Side-chain changes in a minibinder against a Streptomyces EFTu/EF1A domain protein

The target is a translation elongation factor EFTu/EF1A C-terminal domain-containing protein from Streptomyces.

Target sequence: MNVGLLLHGAEAGEAERGQVLAAPGSIAAHAVFAADIALLSEDEGAAEVRTGGSLAFYVRAAAVRGVVTLPHGMDVLRPLHTATVTVALERPVALEESQAFAFRHQGRAAGSGTVTRLLRQFPGVSR

Starting minibinder: SLAGYPAVRTGRIIKVEVPRSVKTDEDYYRVLRRVVRALRREGLEAENVSYDPENLRVTIILQ

The predicted pose of the binder on its target:
Amino acid sequence: MNVGLLLHGAEAGEAERGQVLAAPGSIAAHAVFAADIALLSEDEGAAEVRTGGSLAFYVRAAAVRGVVTLPHGMDVLRPLHTATVTVALERPVALEESQAFAFRHQGRAAGSGTVTRLLRQFPGVSR
Amino acid sequence: SLAGYPAVRTGRIIKVEVPRSVKTDEDYYRVLRRVVRALRREGLEAENVSYDPENLRVTIILQ
């Protein structure tokens, strides 16, 4: 990654003409985004989810590992409950706002979610 | 910590907390420079860096 090149030339010009998320007809790769998630029931096999625990995410046709960060003040997300979280994937995947996804925890289906906000990325590192 | 910022690493994912004084894109670029330099000293390279001013966080995905 070349920090100096990324910070002053391309990002400033691209930001002024429009945000990457608003570019017409394109779906960019993202690794970090906000989402609303919901856990399945205990009867369906879901277990409690904590910040930093490894989850397997299924987004479009991609399967990728990642973690969630629960809202400040929330120690645990329990089965059948929902939360707005930040998801960080181990590699970028193509996705857009309102993108639906599923996730597994400890080898079992655990829940689903919908992307609510794509976080800004420093240019050149995502490609 | 990473480059003097509180940080938590899970696998290839590093979450870096920034102080409330970090507000503008330029502030985040300065954080980025410090963090990237610190990673390179450890032989690591970032594949993706994202920031979230609402949560005062920079998230790094390592190569």
């Amino acid at each position: 990654m070349n920090v100096g090149l990324l910070l002053h030339g391309a990002e400033a010009g691209e930001a002024e003409r429009g945000q990457v998320l608003a570019a017409p007809g394109s779906i960019a790769a993202h690794a970090v985004f906000a989402a609303d998630i919901a856990l399945l029931s205990e009867d369906e096999g879901a277990a409690e989810v904590r910040t930093g625990g490894s989850l397997a995410f299924y987004v479009r046709a991609a399967a990728v590992r990642g973690v969630v960060t629960l809202p400040h003040g929330m120690d645990v997300l329990r089965p059948l409950h929902t939360a707005t979280v930040t998801v960080a994937l181990e590699r970028p995947v193509a996705l857009e706002e309102s993108q639906a996804f599923a996730f597994r925890h400890q080898g079992r289906a655990a829940g689903s979610g919908t992307v609510t906000r794509l976080l800004r990325q420093f240019p050149g590192v995502s490609r | 910590s990473l480059a003097g910022y509180p940080a938590v690493r899970t696998g290839r994912i590093i979450k870096v907390e920034v102080p409330r004084s970090v507000k503008t894109d330029e502030d985040y670029y300065r954080v980025l420079r410090r963090v990237v330099r610190a990673l390179r000293r450890e032989g690591l390279e970032a594949e993706n860096v994202s920031y979230d001013p609402e949560n005062l966080r920079v998230t790094i995905i390592l190569q």

Every structure and outcome here comes from computation, and none from a measurement of binding.

Q: What does R33->H, in the binder's helix, do to the starting design?

A: The variant comes out behind in the prediction. The arginine has no consistent partner on the target, yet with the shorter, mostly neutral histidine the binder cannot be placed reliably. The contacts do not explain why. The starting design remains the reference, the best design so far, on which each change is made.

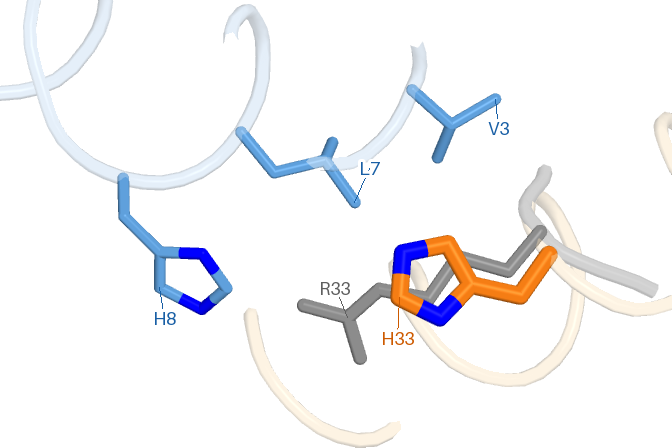
R33->H laid onto the reference pose, with the old side chain in gray, the new one in orange and target residues V3, L7 and H8 in blue. Only one of the repeated predictions is pictured each time, with dashes for its possible hydrogen bonds; some don't hold up in repeat predictions, and the text doesn't count them.

Q: How does V36->Y, a turn further along the helix, fare?

A: The predicted effect is negative, and valine stays. V36 makes no lasting contact with the target, and the tyrosine variant's position is uncertain. A large aromatic ring may fit poorly in the space of a small hydrophobic side chain.

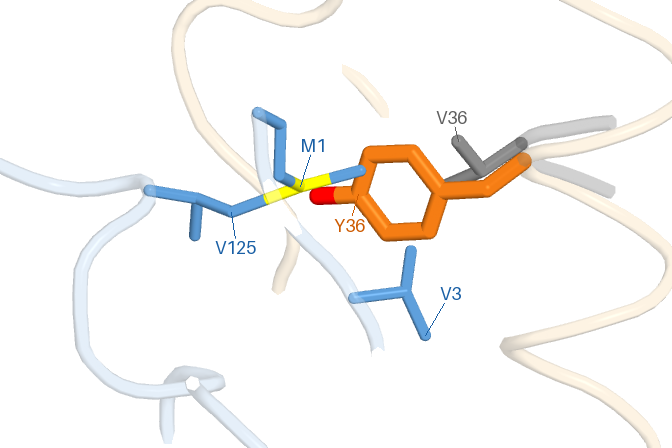
V36->Y laid onto the reference pose, with target residues M1, V3 and V125.

Q: What about I13->N, in the binder's second strand?

A: This variant is expected to be a weaker binder and is dropped. I13 rests against the target's A88 and E90, while the asparagine version yields no dependable complex. A polar amide is probably a poor substitute for a hydrocarbon side chain that covers the alanine's methyl group.

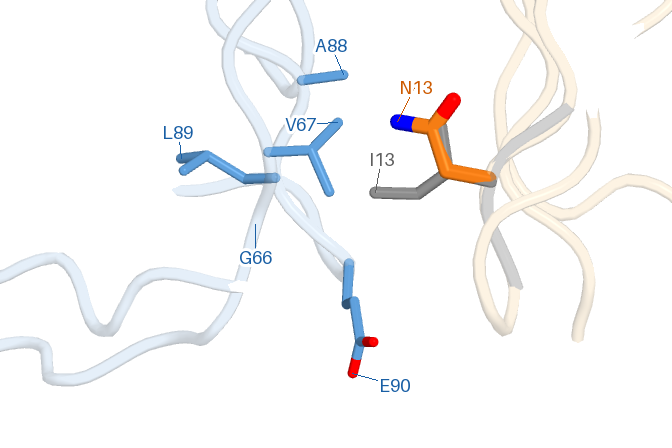
I13->N laid onto the reference pose, with target residues including A88, L89 and E90.

Q: What happens with E47->Y, in the third strand?

A: The prediction is about level, so glutamate stays. E47 only grazes the target, whereas the tyrosine lies against the target's loop residues R91 and P92. Elsewhere, binder Y51 loses a hydrogen bond to target R120, and the gain and loss may offset each other.

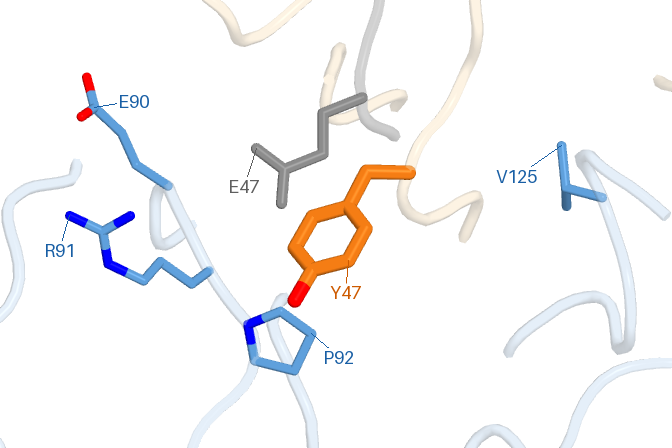
E47->Y with target residues E90, R91, P92 and V125.

Q: How does Y28->F, in the helix, compare?

A: It makes essentially no predicted difference and is not kept. Either ring leans on the target's F122, which suggests that this contact does not need the hydroxyl. Binder Y51 loses a hydrogen bond and close packing with target R120, at no evident net cost.

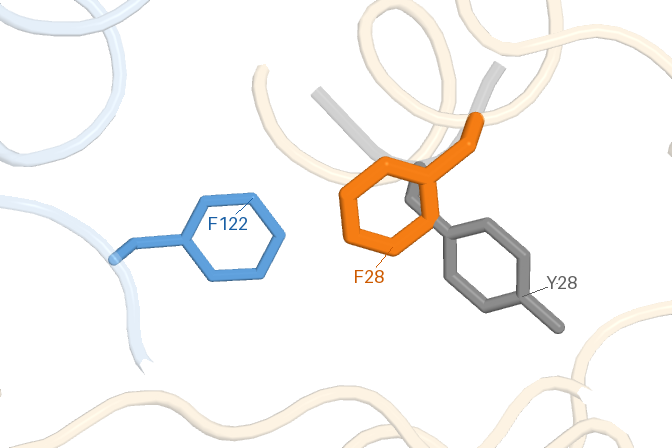
Y28->F with target residue F122.

Q: What is the effect of R40->A, also in the helix?

A: The predicted effect is negative, so arginine is retained. R40 has no persistent contact across the interface, but trimming it to a methyl group leaves the binder's placement in doubt. No specific contact accounts for this.

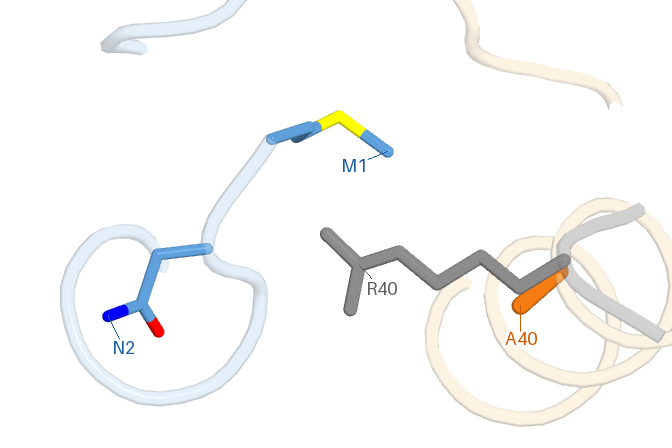
R40->A laid onto the reference pose, with target residues M1 and N2.

Q: Where does Y51->E, in the third strand, leave the design?

A: It comes out behind in the prediction and is set aside. Y51 pairs its backbone with that of target R120, forms a further hydrogen bond to it, and nestles against R120 and F122. With glutamate, no trustworthy arrangement emerges. An acid might seem a natural partner for arginine, but it probably cannot replace the broad surface of the ring.

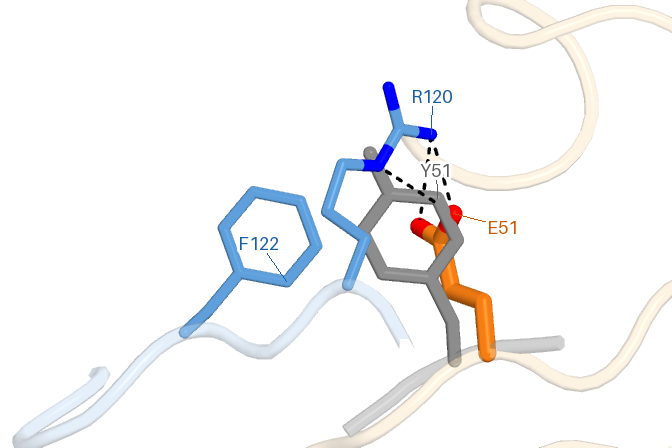
Y51->E with target residues R120 and F122.

Q: And S50->A, one position earlier in that strand?

A: Against this reference, the variant is expected to be a weaker binder, and serine stays. S50 touches the target's V32, and the alanine variant cannot be positioned with confidence. The change removes only a hydroxyl, which has no modelled hydrogen bond to the target, so the cause is unclear.

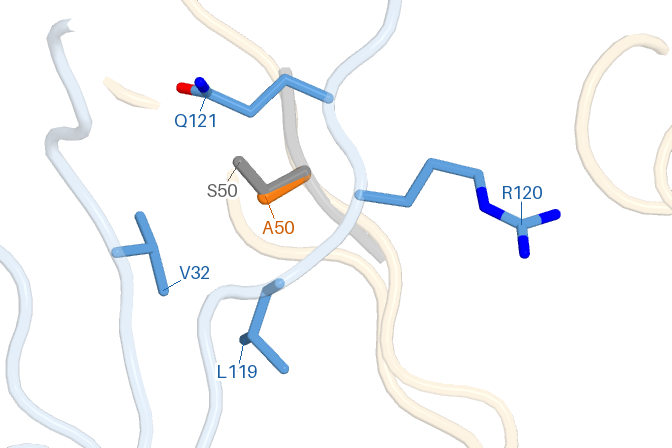
S50->A with target residues V32, L119, R120 and Q121.

Q: What does D52->Y do at the end of the third strand?

A: Its predicted effect is negative, and it is discarded. D52 forms a salt bridge with the target's R117 and sits against L119. How the tyrosine variant meets the target is unresolved, but a bulky neutral ring cannot supply that charge pairing, which is a likely reason for the result.

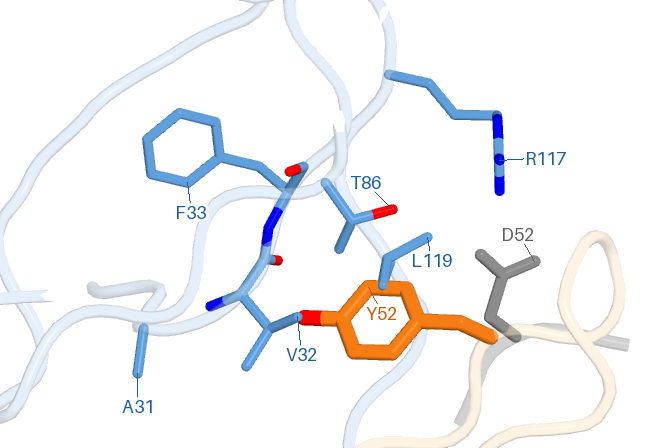
D52->Y laid onto the reference pose, with target residues including T86, R117 and L119.

Q: Back at position 47 in the third strand, how does E47->W fare?

A: It falls behind in the prediction, leaving the reference as it is. The glutamate's light touch around target R91 and P92 gives way to an uncertain complex. Since tyrosine is tolerated here, losing the charge is unlikely to be the whole cause. Tryptophan's larger double ring may be harder to accommodate.

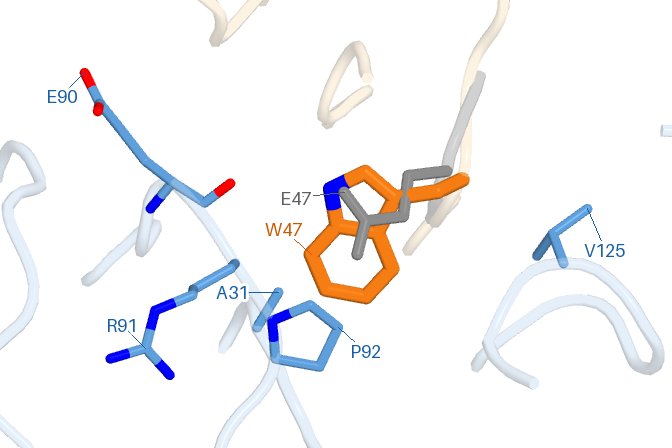
E47->W laid onto the reference pose, with target residues including E90, R91 and P92.

Q: What happens with T10->Y, in the first strand?

A: The variant comes out far ahead in the prediction and becomes the reference. Threonine touches the target's V67, and tyrosine keeps that contact while also reaching G52 in a target loop. Glycine has no side chain, so its exposed backbone plausibly offers a good resting place for a flat ring. The binder also repositions, and its Y51 gives up a hydrogen bond to target R120.

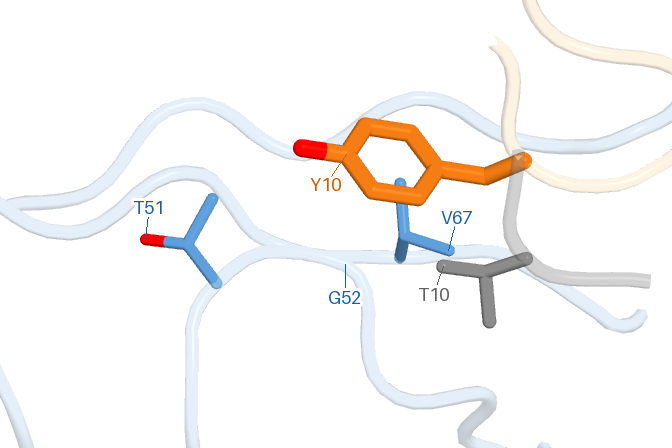
T10->Y with target residues T51, G52 and V67.

Q: With Y10 in place, what does I60->S do in the fourth strand?

A: The predicted effect is strongly negative, so isoleucine stays. Neither side chain has a regular contact with the target, yet the binder settles differently. The isoleucine may support the binder's own hydrophobic core, where a small polar serine could loosen the sheet that faces the target.

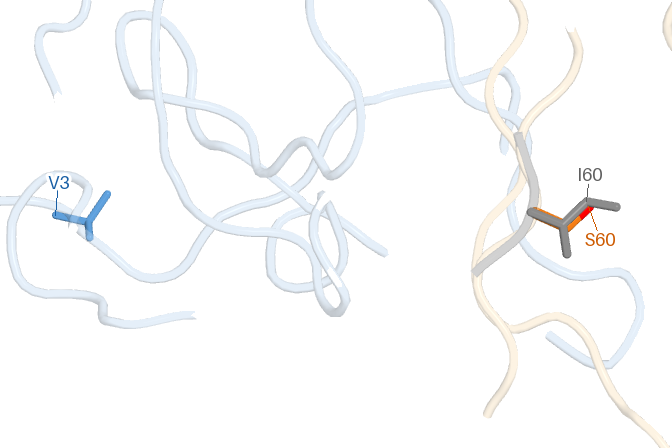
I60->S with target residue V3.

Q: How about E54->Y, in the loop after the third strand?

A: This variant is expected to be a much weaker binder and is dropped. E54 forms a salt bridge with the target's R117, whereas tyrosine merely lies against it. The binder moves, and its D52 loses its own salt bridge to R117. Ring contact appears to be poor compensation for leaving this arginine without its acidic partners.

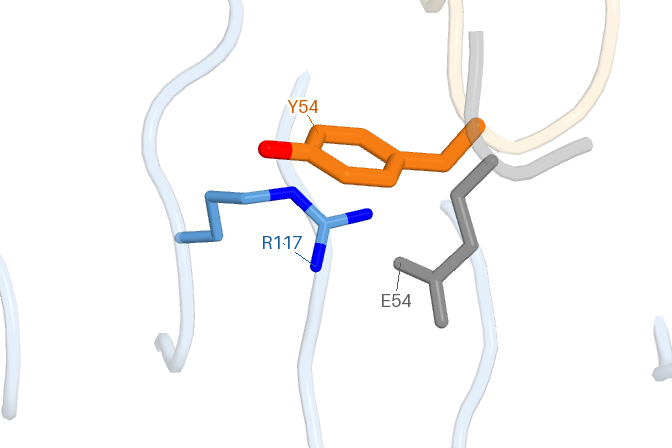
E54->Y with target residue R117.

Q: What follows from D52->E, in the third strand?

A: It comes out far behind in the prediction, and aspartate is retained. The glutamate still touches target L119, but it hydrogen-bonds to and rests on T86 instead of pairing with R117, and the binder changes position. The charge is the same and the side chain only one carbon longer, which suggests that this salt bridge depends on reach as well as charge.

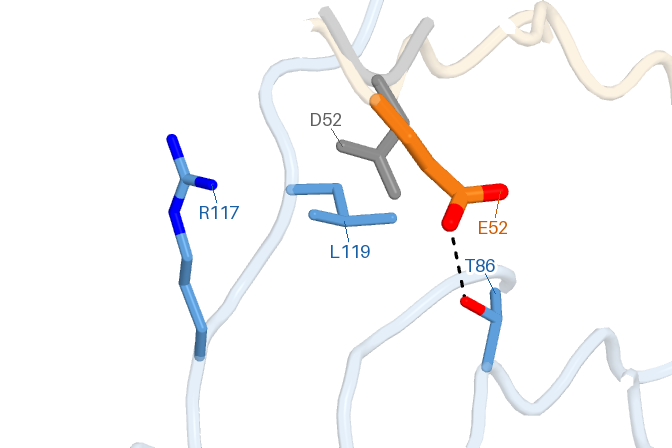
D52->E with target residues T86, R117 and L119.

Q: How does L32->I, in the helix, compare?

A: The predicted effect is strongly positive, and the change joins Y10 in the reference. Leucine contacts the target's F122 and V125, while isoleucine keeps only F122. As the binder adjusts its position, its Y51 trades contact with target F122 for Q121, and its P53 meets target R120. Isoleucine branches closer to the backbone, so the benefit may come from a shape that seats the neighbouring strand and loop better.

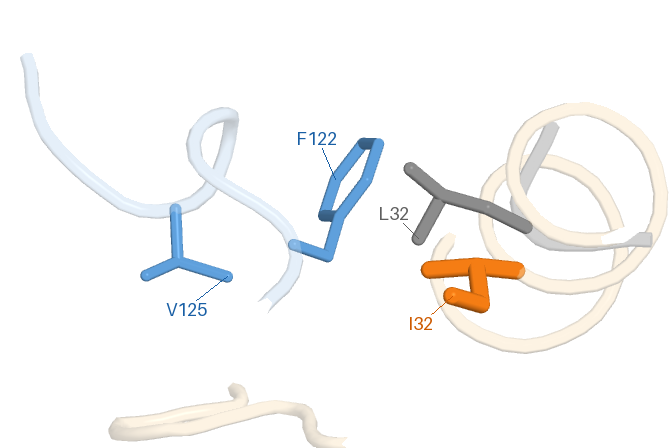
L32->I with target residues F122 and V125.

Q: What does V49->Y do in the third strand?

A: A much weaker binder is expected, so valine stays. Both residues make a backbone hydrogen bond with target F122 and lie against it, but tyrosine loses valine's contact with V125. The binder is displaced, separating its Y29 from target P123, its N48 from P92 and its Y51 from Q121. The ring seems too large for this closely fitted spot.

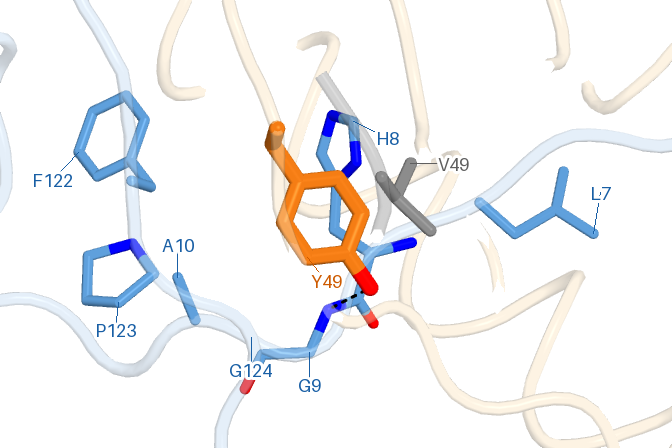
V49->Y with target residues including F122, P123 and G124.

Q: What is the effect of T59->W, in the fourth strand?

A: The variant comes out ahead in the prediction and becomes the reference, carrying Y10 and I32 with it. Threonine reaches only the target's V32, while tryptophan spreads over V32, T86 and A88. Binder I13 gains contact with target L89, and binder S50 with L119, although binder R57 loses its hydrogen bond to T86. Broader coverage of the target's strands probably outweighs that loss.

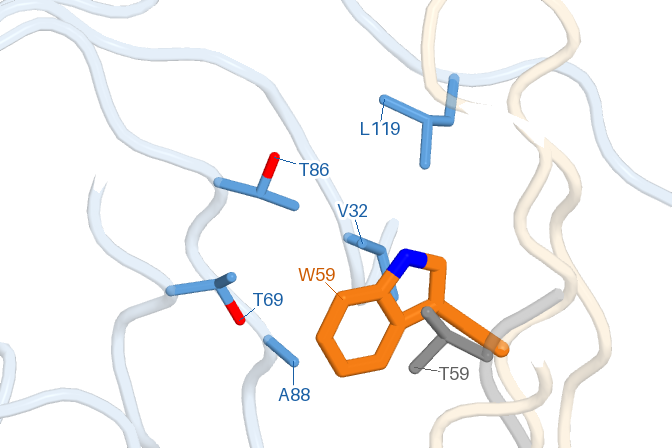
T59->W with target residues including V32, T86 and A88.

Q: How does S50->A, in the third strand, fare on this reference?

A: The prediction is essentially unchanged, and serine stays. Both side chains touch the target's V32 and L119, so the hydroxyl looks dispensable here. The same change falls behind on the starting design. Perhaps the interface now has enough support elsewhere to tolerate it.

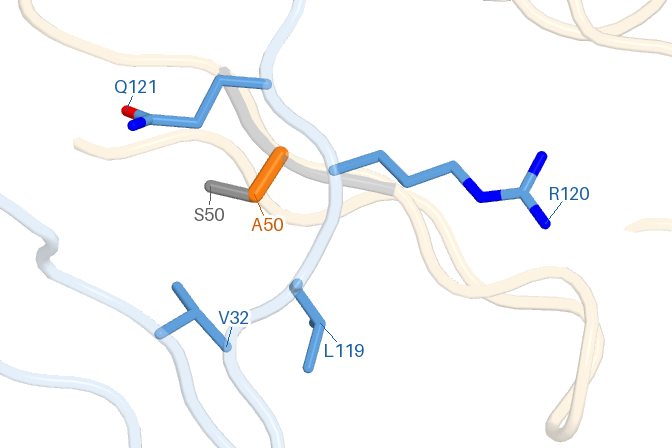
S50->A with target residues V32, L119, R120 and Q121.

Q: What about N55->L, in the loop between the third and fourth strands?

A: It comes out about even in the prediction and is not adopted. Asparagine and leucine alike only skim the target's T86 and R117. A more hydrophobic side chain presumably offers little where the target hardly covers it.

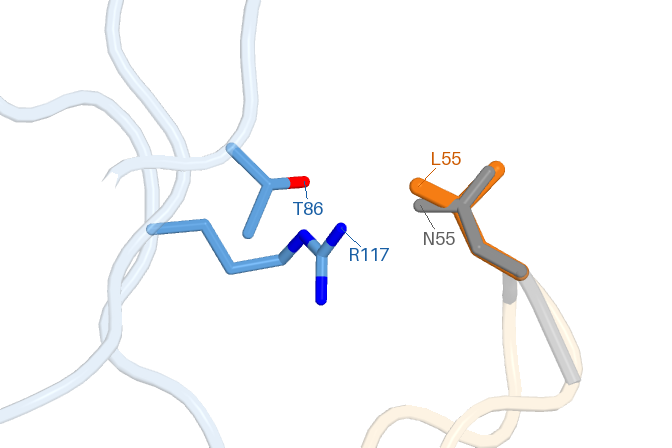
N55->L with target residues T86 and R117.

The best design overall combines T10->Y, L32->I and T59->W. It comes out far ahead of the start in the prediction, and its interface is modelled with confidence.

Final sequence: SLAGYPAVRYGRIIKVEVPRSVKTDEDYYRVIRRVVRALRREGLEAENVSYDPENLRVWIILQ

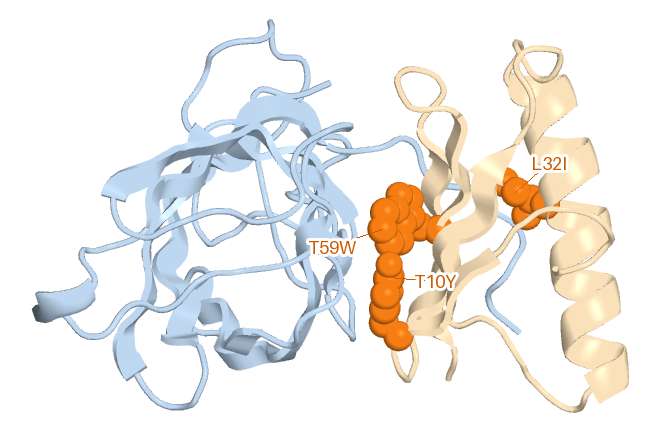
The whole final complex, with the target in pale blue, the binder in pale orange and the changed side chains Y10, I32 and W59 as orange spheres.

What this target wants, as far as the predictions go, is a binder strand running along its R120 to F122 segment, held by backbone hydrogen bonds from binder V49 and Y51. They favor compact valine over tyrosine at 49, and tyrosine over glutamate at 51. Around that strand, binder N48 hydrogen-bonds to target Q121, binder D25 pairs with R120, and the helix covers F122 with Y29 and I32, where isoleucine is strongly preferred to leucine.

The predictions also favor large aromatic side chains where there is more target surface within reach: tyrosine at binder position 10 over target G52 and V67, and tryptophan at 59 over V32, T86 and A88. Nearby, position 13 is better served by hydrophobic isoleucine than by asparagine. The target's R117 is best met by acids, with the short aspartate at binder position 52 and glutamate at 54.

The changes to avoid are those that break these salt bridges or put tryptophan at binder position 47. Binder R33, V36, R40 and I60 also deserve care: although they make no consistent contact with the target, the replacement tried at each is predicted to weaken binding.